The starting design is a helical minibinder of 67 residues, and modeling finds no reliable way to seat it on its target, the calcium sensor calmodulin. All structures and binding effects described here are computed, and none has been tested by experiment.

Starting binder: SEREEKAQRFFSRFINIFRKIFEKHERRGELSEELKELGREALEEGDPRESARIALRWMLQFLKENQ

Calmodulin target: MADSLTEEQVSEYKEAFSLFDKDGDGQITTKELGTVMRSLGQNPSESELQDMINEVDADNNGTIDFPEFLTMMARKMKDTDSEEEIREAFKVFDRDNNGFISAAELRHVMTSIGEKLTDDEVDEMIREADQDGDGRIDYNEFVQLMMQK

A model of the two together, with the target as the first chain:
Amino acid sequence: MADSLTEEQVSEYKEAFSLFDKDGDGQITTKELGTVMRSLGQNPSESELQDMINEVDADNNGTIDFPEFLTMMARKMKDTDSEEEIREAFKVFDRDNNGFISAAELRHVMTSIGEKLTDDEVDEMIREADQDGDGRIDYNEFVQLMMQK
Amino acid sequence: SEREEKAQRFFSRFINIFRKIFEKHERRGELSEELKELGREALEEGDPRESARIALRWMLQFLKENQ
Repeated sequence: MADSLTEEQVSEYKEAFSLFDKDGDGQITTKELGTVMRSLGQNPSESELQDMINEVDADNNGTIDFPEFLTMMARKMKDTDSEEEIREAFKVFDRDNNGFISAAELRHVMTSIGEKLTDDEVDEMIREADQDGDGRIDYNEFVQLMMQK
Repeated sequence: SEREEKAQRFFSRFINIFRKIFEKHERRGELSEELKELGREALEEGDPRESARIALRWMLQFLKENQ
């Protein structure tokens, strides 16, 4: 479950977890989760915290044991890696680095990897991702689309 | 919601395009074993959003290997 974490990371997380496990019963509250993560130098959004809780607190008992915390941290690291890959992909598409993917840029990249899109195909992809209707895909729209937020 | 429905249509279209790209390269024998495995994972994934994420990883790796 926590196989993506090093032994040094596990030890650091145990120390932080222990600071909030005041009764020493091996549990912290879900309300304390954000505080524990911030003590580790993380800055999770409210949405991220809720997603993490939903994935591991299946019985909704309002507490998190250390194995569940490790699972959350391992998944958070995997999501961070995926987000960076998505951001890197966006930079490949956004050739002029203006924060948008135009139809021309989309066509160019797809041609570079071996598929020449028709104008209709490009327009459909832009339309489906373009939330503000300006005919382009902005960076934040692309990331949010791919990260299930 | 309308946002979620638009996202699902985008992912489906993206994966259809990716399939054409992947199968073209595969037929030509132009892919490393890593790219073959990754591309098959993308196409075998049942969730279009996850399929699209894996396909993006494939594209990044492809560009790295062919630059």

The first step assesses K6R, and the variant is predicted to bind about as strongly as the starting design, which remains the baseline (the best design so far). Both side chains put a positive charge on the binder's first helix, but neither design docks clearly enough to assign contacts.

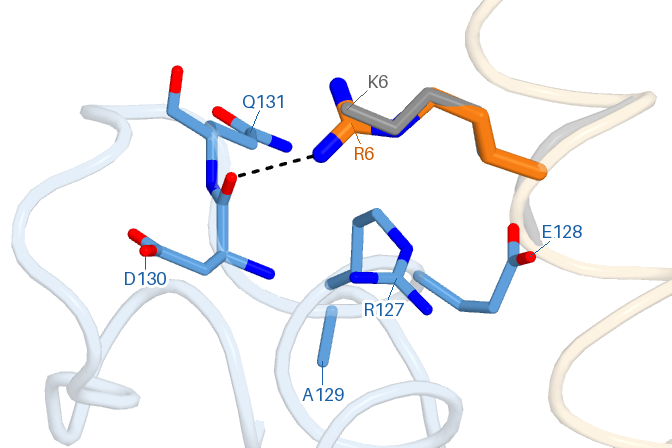
K6R is shown with the old side chain gray, the new one orange and target residues Arg127 through Gln131 blue. These views use one predicted model apiece and draw its polar contacts as dashes; the text goes by what most predictions agree on, which may be fewer bonds.

The binder is next changed by I17Y, with no net effect on predicted binding. An aromatic ring replaces a branched aliphatic side chain in the first helix, and the placement stays uncertain.

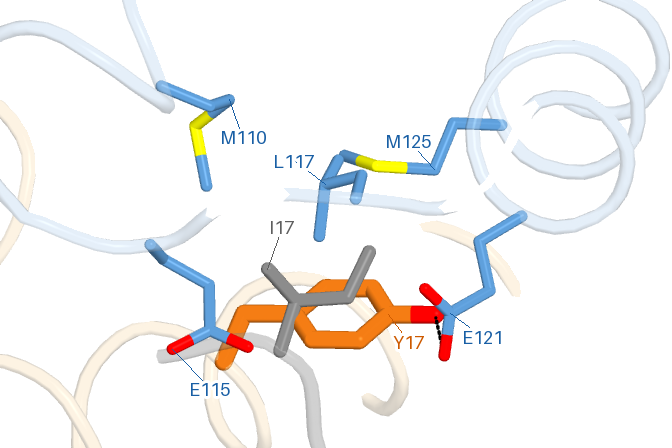
I17Y is shown with target Met110, Glu115, Leu117, Glu121 and Met125.

With F14L, predicted binding improves greatly, and this becomes the baseline. The binder now has a defined position, with Leu14 of its first helix grazing target Met110 and Met125. Since that contact is light, the benefit may come from removing a rigid ring that prevents the helix from settling.

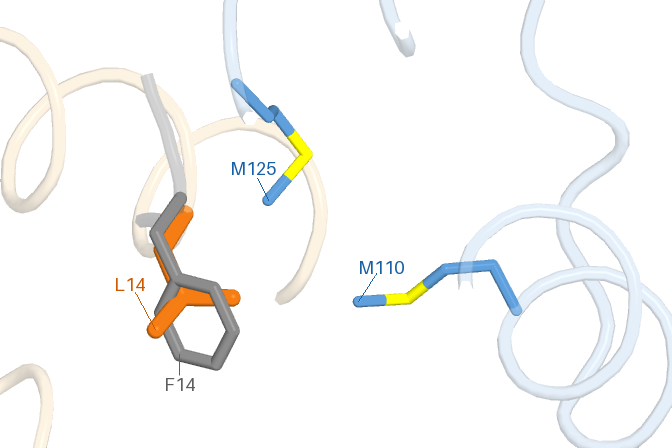
F14L is shown with target Met110 and Met125.

According to the prediction, K6R/I17V/F22I makes the binder better at holding the target, and all three substitutions carry forward. Binder Lys6 hydrogen-bonds to the backbone of target Arg127 and leans on Glu128; arginine, with more hydrogen-bond donors, bonds to the backbones of both Arg127 and Asp130. Binder Val17 keeps isoleucine's contacts with target Glu115 and Leu117 but trades Met125 for Met110. Position 22 makes no lasting target contact in either form.

Elsewhere, binder Arg9 gains a salt bridge to target Glu128, and binder Phe18 meets target Met110 and Ile113. Binder Leu56, Met59 and Leu60 lose touch with target Phe93, Met110 and Val92, respectively. No single substitution can take the credit.

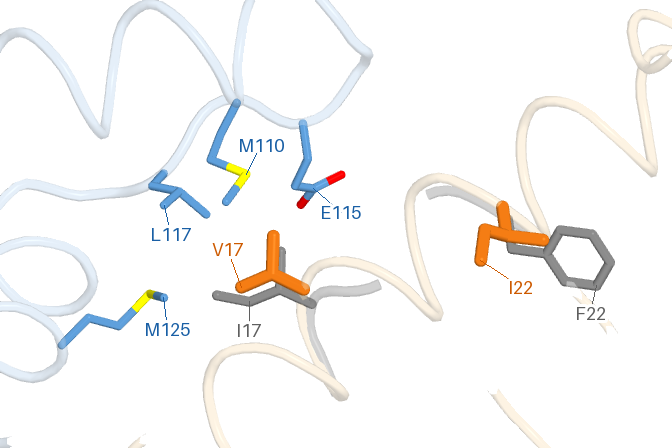
I17V/F22I is shown with target Met110, Glu115, Leu117 and Met125.

In modeled binding, the A52W variant falls far below the baseline. Ala52, in the binder's third helix, only brushes target Met146, and with tryptophan the complex loses its defined arrangement. There is probably too little room for an indole ring.

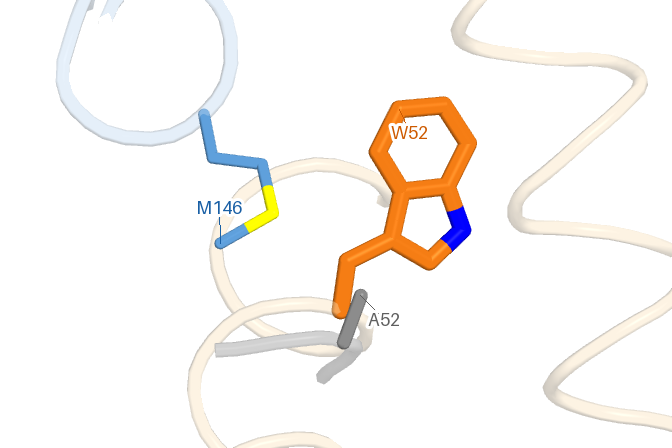
A52W is shown with target Met146.

When H25L/A52W/L56Y is assessed, it is predicted to bind far less strongly than the baseline. Beforehand, binder His25 hydrogen-bonds to the backbone of target Ile113, and binder Leu56 nestles against target Ala89, Phe142 and Met146. Afterward, the binder cannot be placed reliably. A52W does that alone, so this step says little about the other two substitutions.

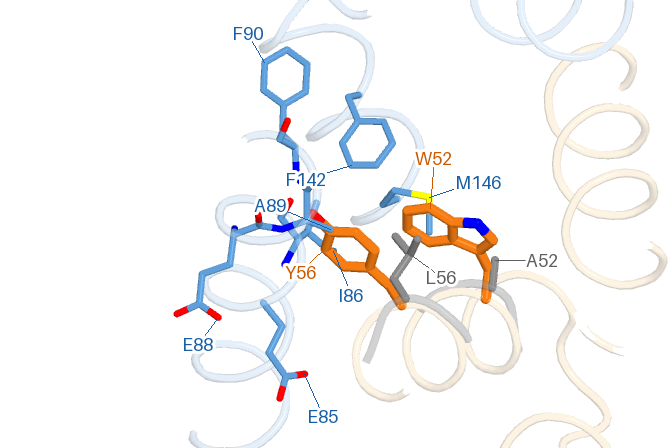
A52W/L56Y is laid onto the earlier design's pose, with target Glu85, Ala89, Phe142 and Met146 among the residues drawn.

The binder is changed by H25V, and a large predicted impairment follows. Valine's side chain cannot replace histidine's hydrogen bond to the backbone of target Ile113, and only skims that residue. A new salt bridge from binder Lys20 to target Glu121 does not compensate, suggesting that His25 anchors this end of the first helix.

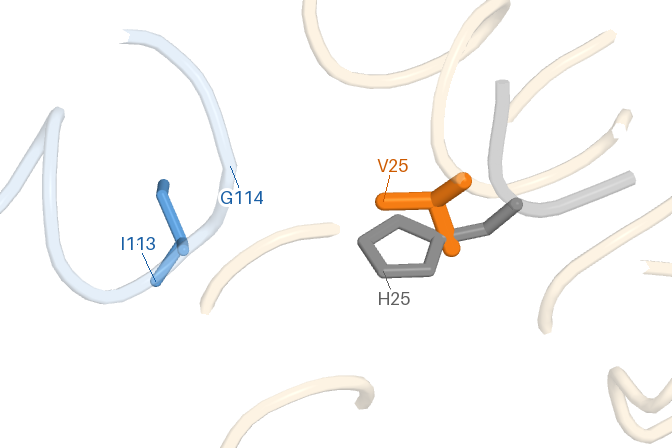
H25V is shown with target Ile113 and Gly114.

With R53M, computed binding is essentially unaffected, and the baseline stands. In the third helix, methionine preserves arginine's contacts with target Ile86 and Met146 but gives up a hydrogen bond to the Met146 backbone. That bond appears dispensable when the packing survives.

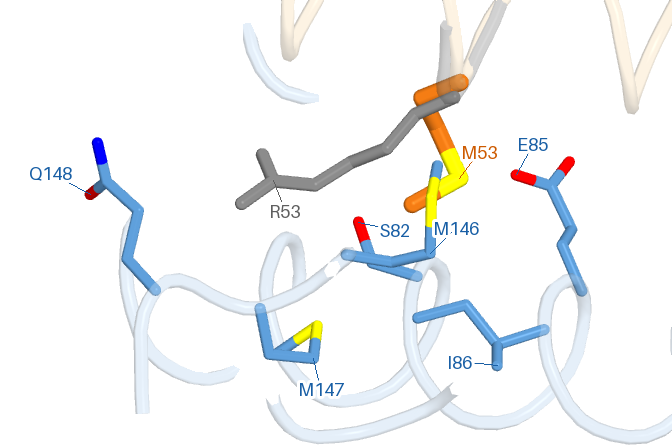
R53M is shown with target Ser82, Glu85, Ile86 and Met146 through Gln148.

According to the prediction, R3Y/I21V/L56I makes the binder far worse at holding the target. Binder Tyr3 retains contact with target Gln131 and adds Gln144, while binder Val21 still meets target Ile113 and Glu115. At position 56, however, leucine's close fit gives way to glancing contacts with target Glu85, Ala89 and Met146. Binder Arg53 and Met59 also lose target Ile86 and Val92, respectively. Isoleucine branches nearer the backbone and may fill this hydrophobic site poorly, although the step does not isolate it.

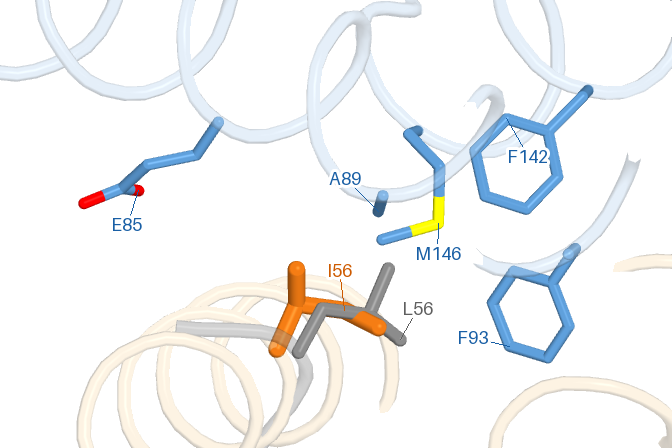
L56I is shown with target Glu85, Ala89, Phe93, Phe142 and Met146.

The R49T/E50W/R53Q variant's predicted binding parallels the baseline, so it is not kept. Binder Thr49 still touches target Met146 but loses arginine's contact with Gln148 and its hydrogen bond to the Leu145 backbone. Binder Trp50 reaches target Lys149, whereas glutamate has no steady partner. Binder Gln53 preserves arginine's packing and backbone bond.

Salt bridges also appear from binder Arg3 and Lys20 to target Glu141 and Glu121, respectively, and binder Ala7 meets target Phe142. The gains and losses may cancel, or each may matter little.

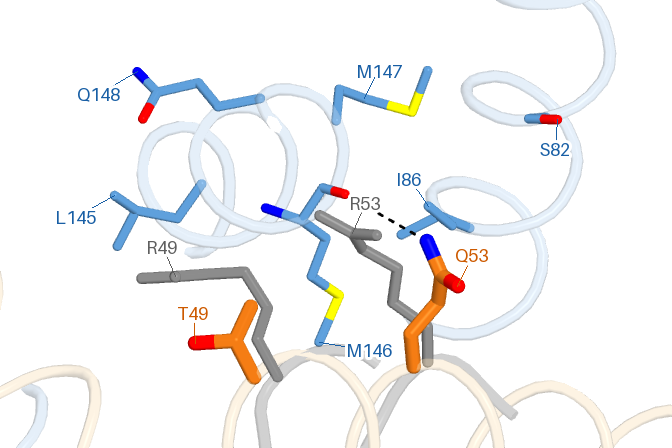
R49T/R53Q is shown with target Ser82, Ile86 and Leu145 through Gln148.

Assessed next, L63I is expected to bind about as strongly as the baseline, which stays. Both isomers rest against target Val92 and Ile113, so this third-helix position seems tolerant of altered branching.

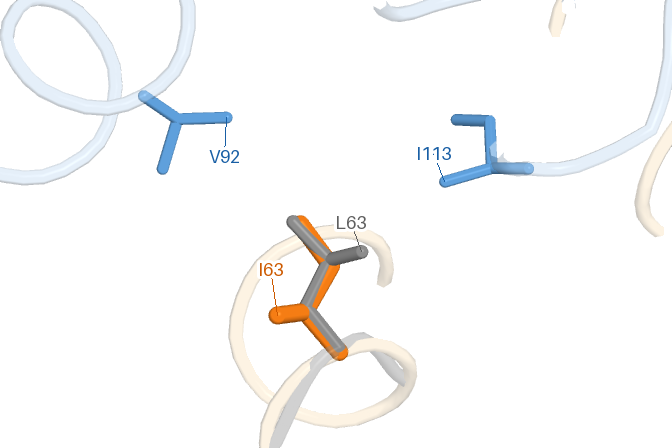
L63I is shown with target Val92 and Ile113.

The binder is changed by F11L, and predicted binding is enhanced, giving a new baseline. In the first helix, Phe11 lies against target Leu145 and Met146, while leucine keeps only Met146. The contacts do not explain the gain, though a smaller side chain might let its neighbors seat more easily.

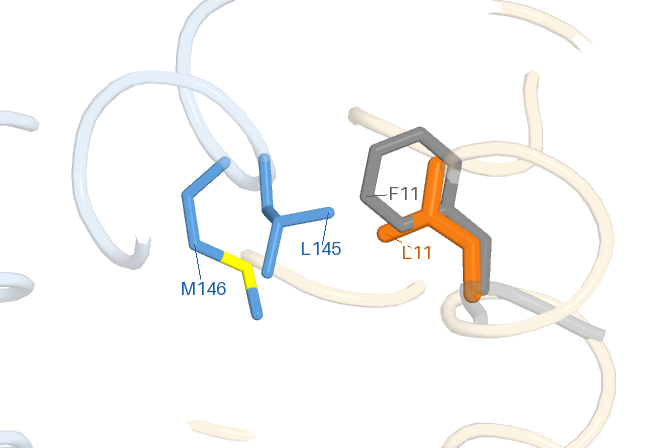
F11L is shown with target Leu145 and Met146.

With L56Y alone, predicted binding suffers badly. Leucine's fit against target Ala89, Phe142 and Met146 is lost along with any dependable placement of the binder. Tyrosine adds bulk and a polar hydroxyl; taken with the earlier isoleucine variant, this suggests a nonpolar site that is particular about shape.

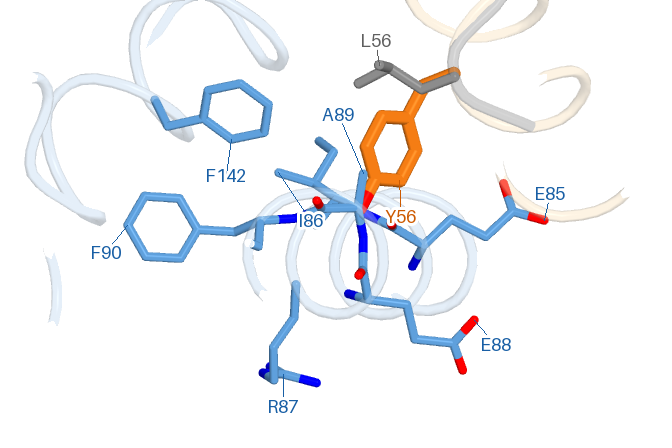
L56Y is laid onto the earlier design's pose, with target Glu85 through Phe90 and Phe142.

According to the prediction, V17I makes the binder neither better nor worse at holding the target, and valine stays. Restoring isoleucine adds target Met125 to the contacts with Met110, Glu115 and Leu117. The earlier gain from K6R/I17V/F22I therefore probably owes little to position 17.

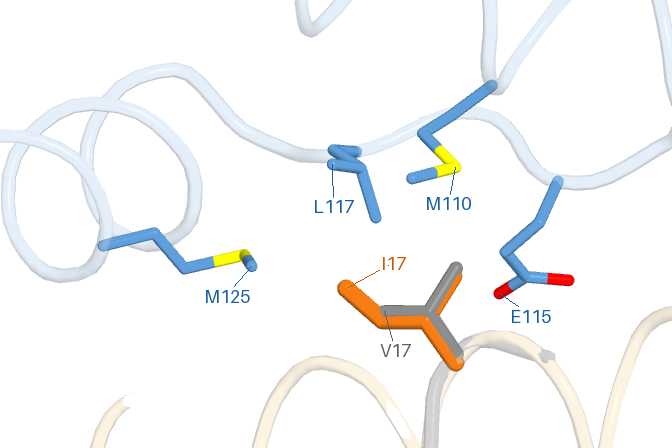
V17I is shown with target Met110, Glu115, Leu117 and Met125.

The P48K variant's modeled binding roughly matches the baseline, and it is not adopted. Neither proline nor lysine at this third-helix position stays in contact with calmodulin, so the added charge has no evident partner.

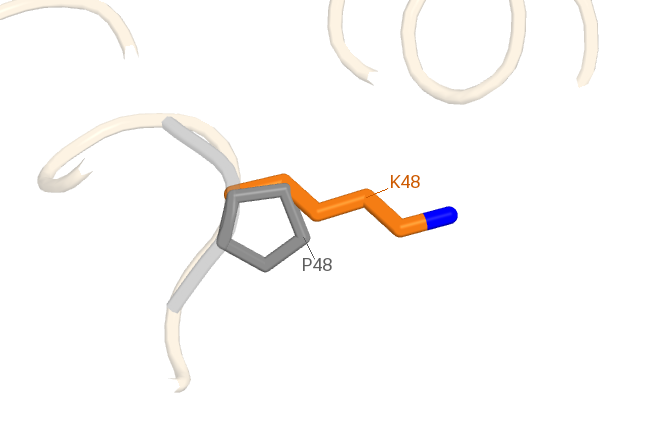
P48K is shown with no target residue near enough to draw.

When R6K/F10H/L56M is assessed, it is predicted to bind far less strongly than the baseline. The variant has no well-defined placement, and each substitution alters an interface residue. Binder Arg6 bonds to the target backbone at Arg127 and Asp130; binder Phe10 covers target Met125, Ala129 and Leu145; and binder Leu56 sits against target Ala89, Phe142 and Met146. Polar histidine may suit its hydrophobic surroundings poorly, and methionine may not reproduce leucine's shape, but the three effects cannot be separated.

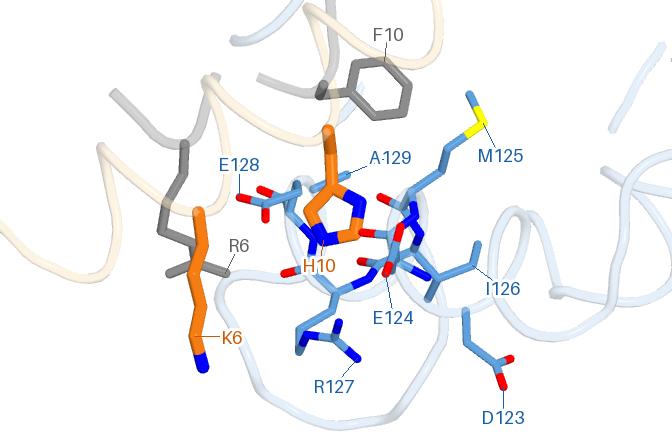
R6K/F10H is laid onto the earlier design's pose, with target Asp123 through Ala129.

The best design overall carries K6R/F11L/F14L/I17V/F22I. It has a confidently modeled interface and is predicted to bind far better than the starting design.

Final binder: SEREERAQRFLSRLINVFRKIIEKHERRGELSEELKELGREALEEGDPRESARIALRWMLQFLKENQ

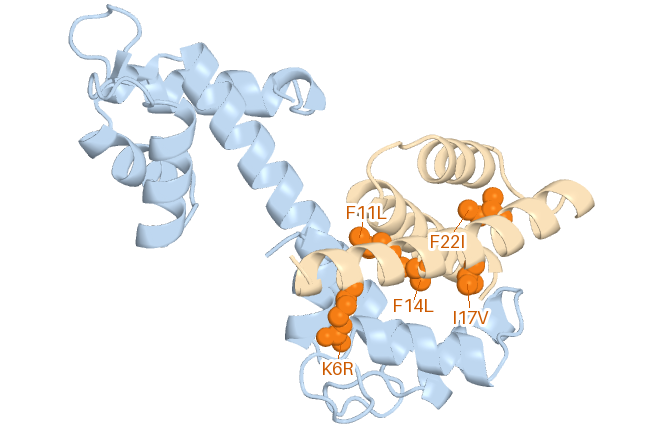
The final complex is shown with the target pale blue, the binder pale orange and the side chains that differ from the start as orange spheres.

The predictions favor a binder that lays its first and third helices across calmodulin's methionine-rich C-terminal surface. On the first helix, they prefer leucine to phenylalanine at position 11 and especially at 14. Binder Phe10, Phe18 and Ile21 supply further nonpolar contact, and position 17 accepts valine or isoleucine. On the third helix, leucine is favored at 56, supported by Met59, Leu60, Phe62 and either leucine or isoleucine at 63.

Around this core, the favored design hydrogen-bonds to the target backbone through His25 and Arg6, with the clearer evidence for His25. Binder Arg9, Arg13, Lys24 and Arg57 form salt bridges with target Glu128, Glu124, Glu115 and Glu85, respectively, although no step tests them. Binder positions 48, 49, 50 and 53 tolerate the substitutions tried. The predictions disfavor tryptophan at 52, tyrosine at 56 and loss of the hydrogen bond at 25, and overall they appear to reward side chains that fit more than side chains that simply touch more of the target.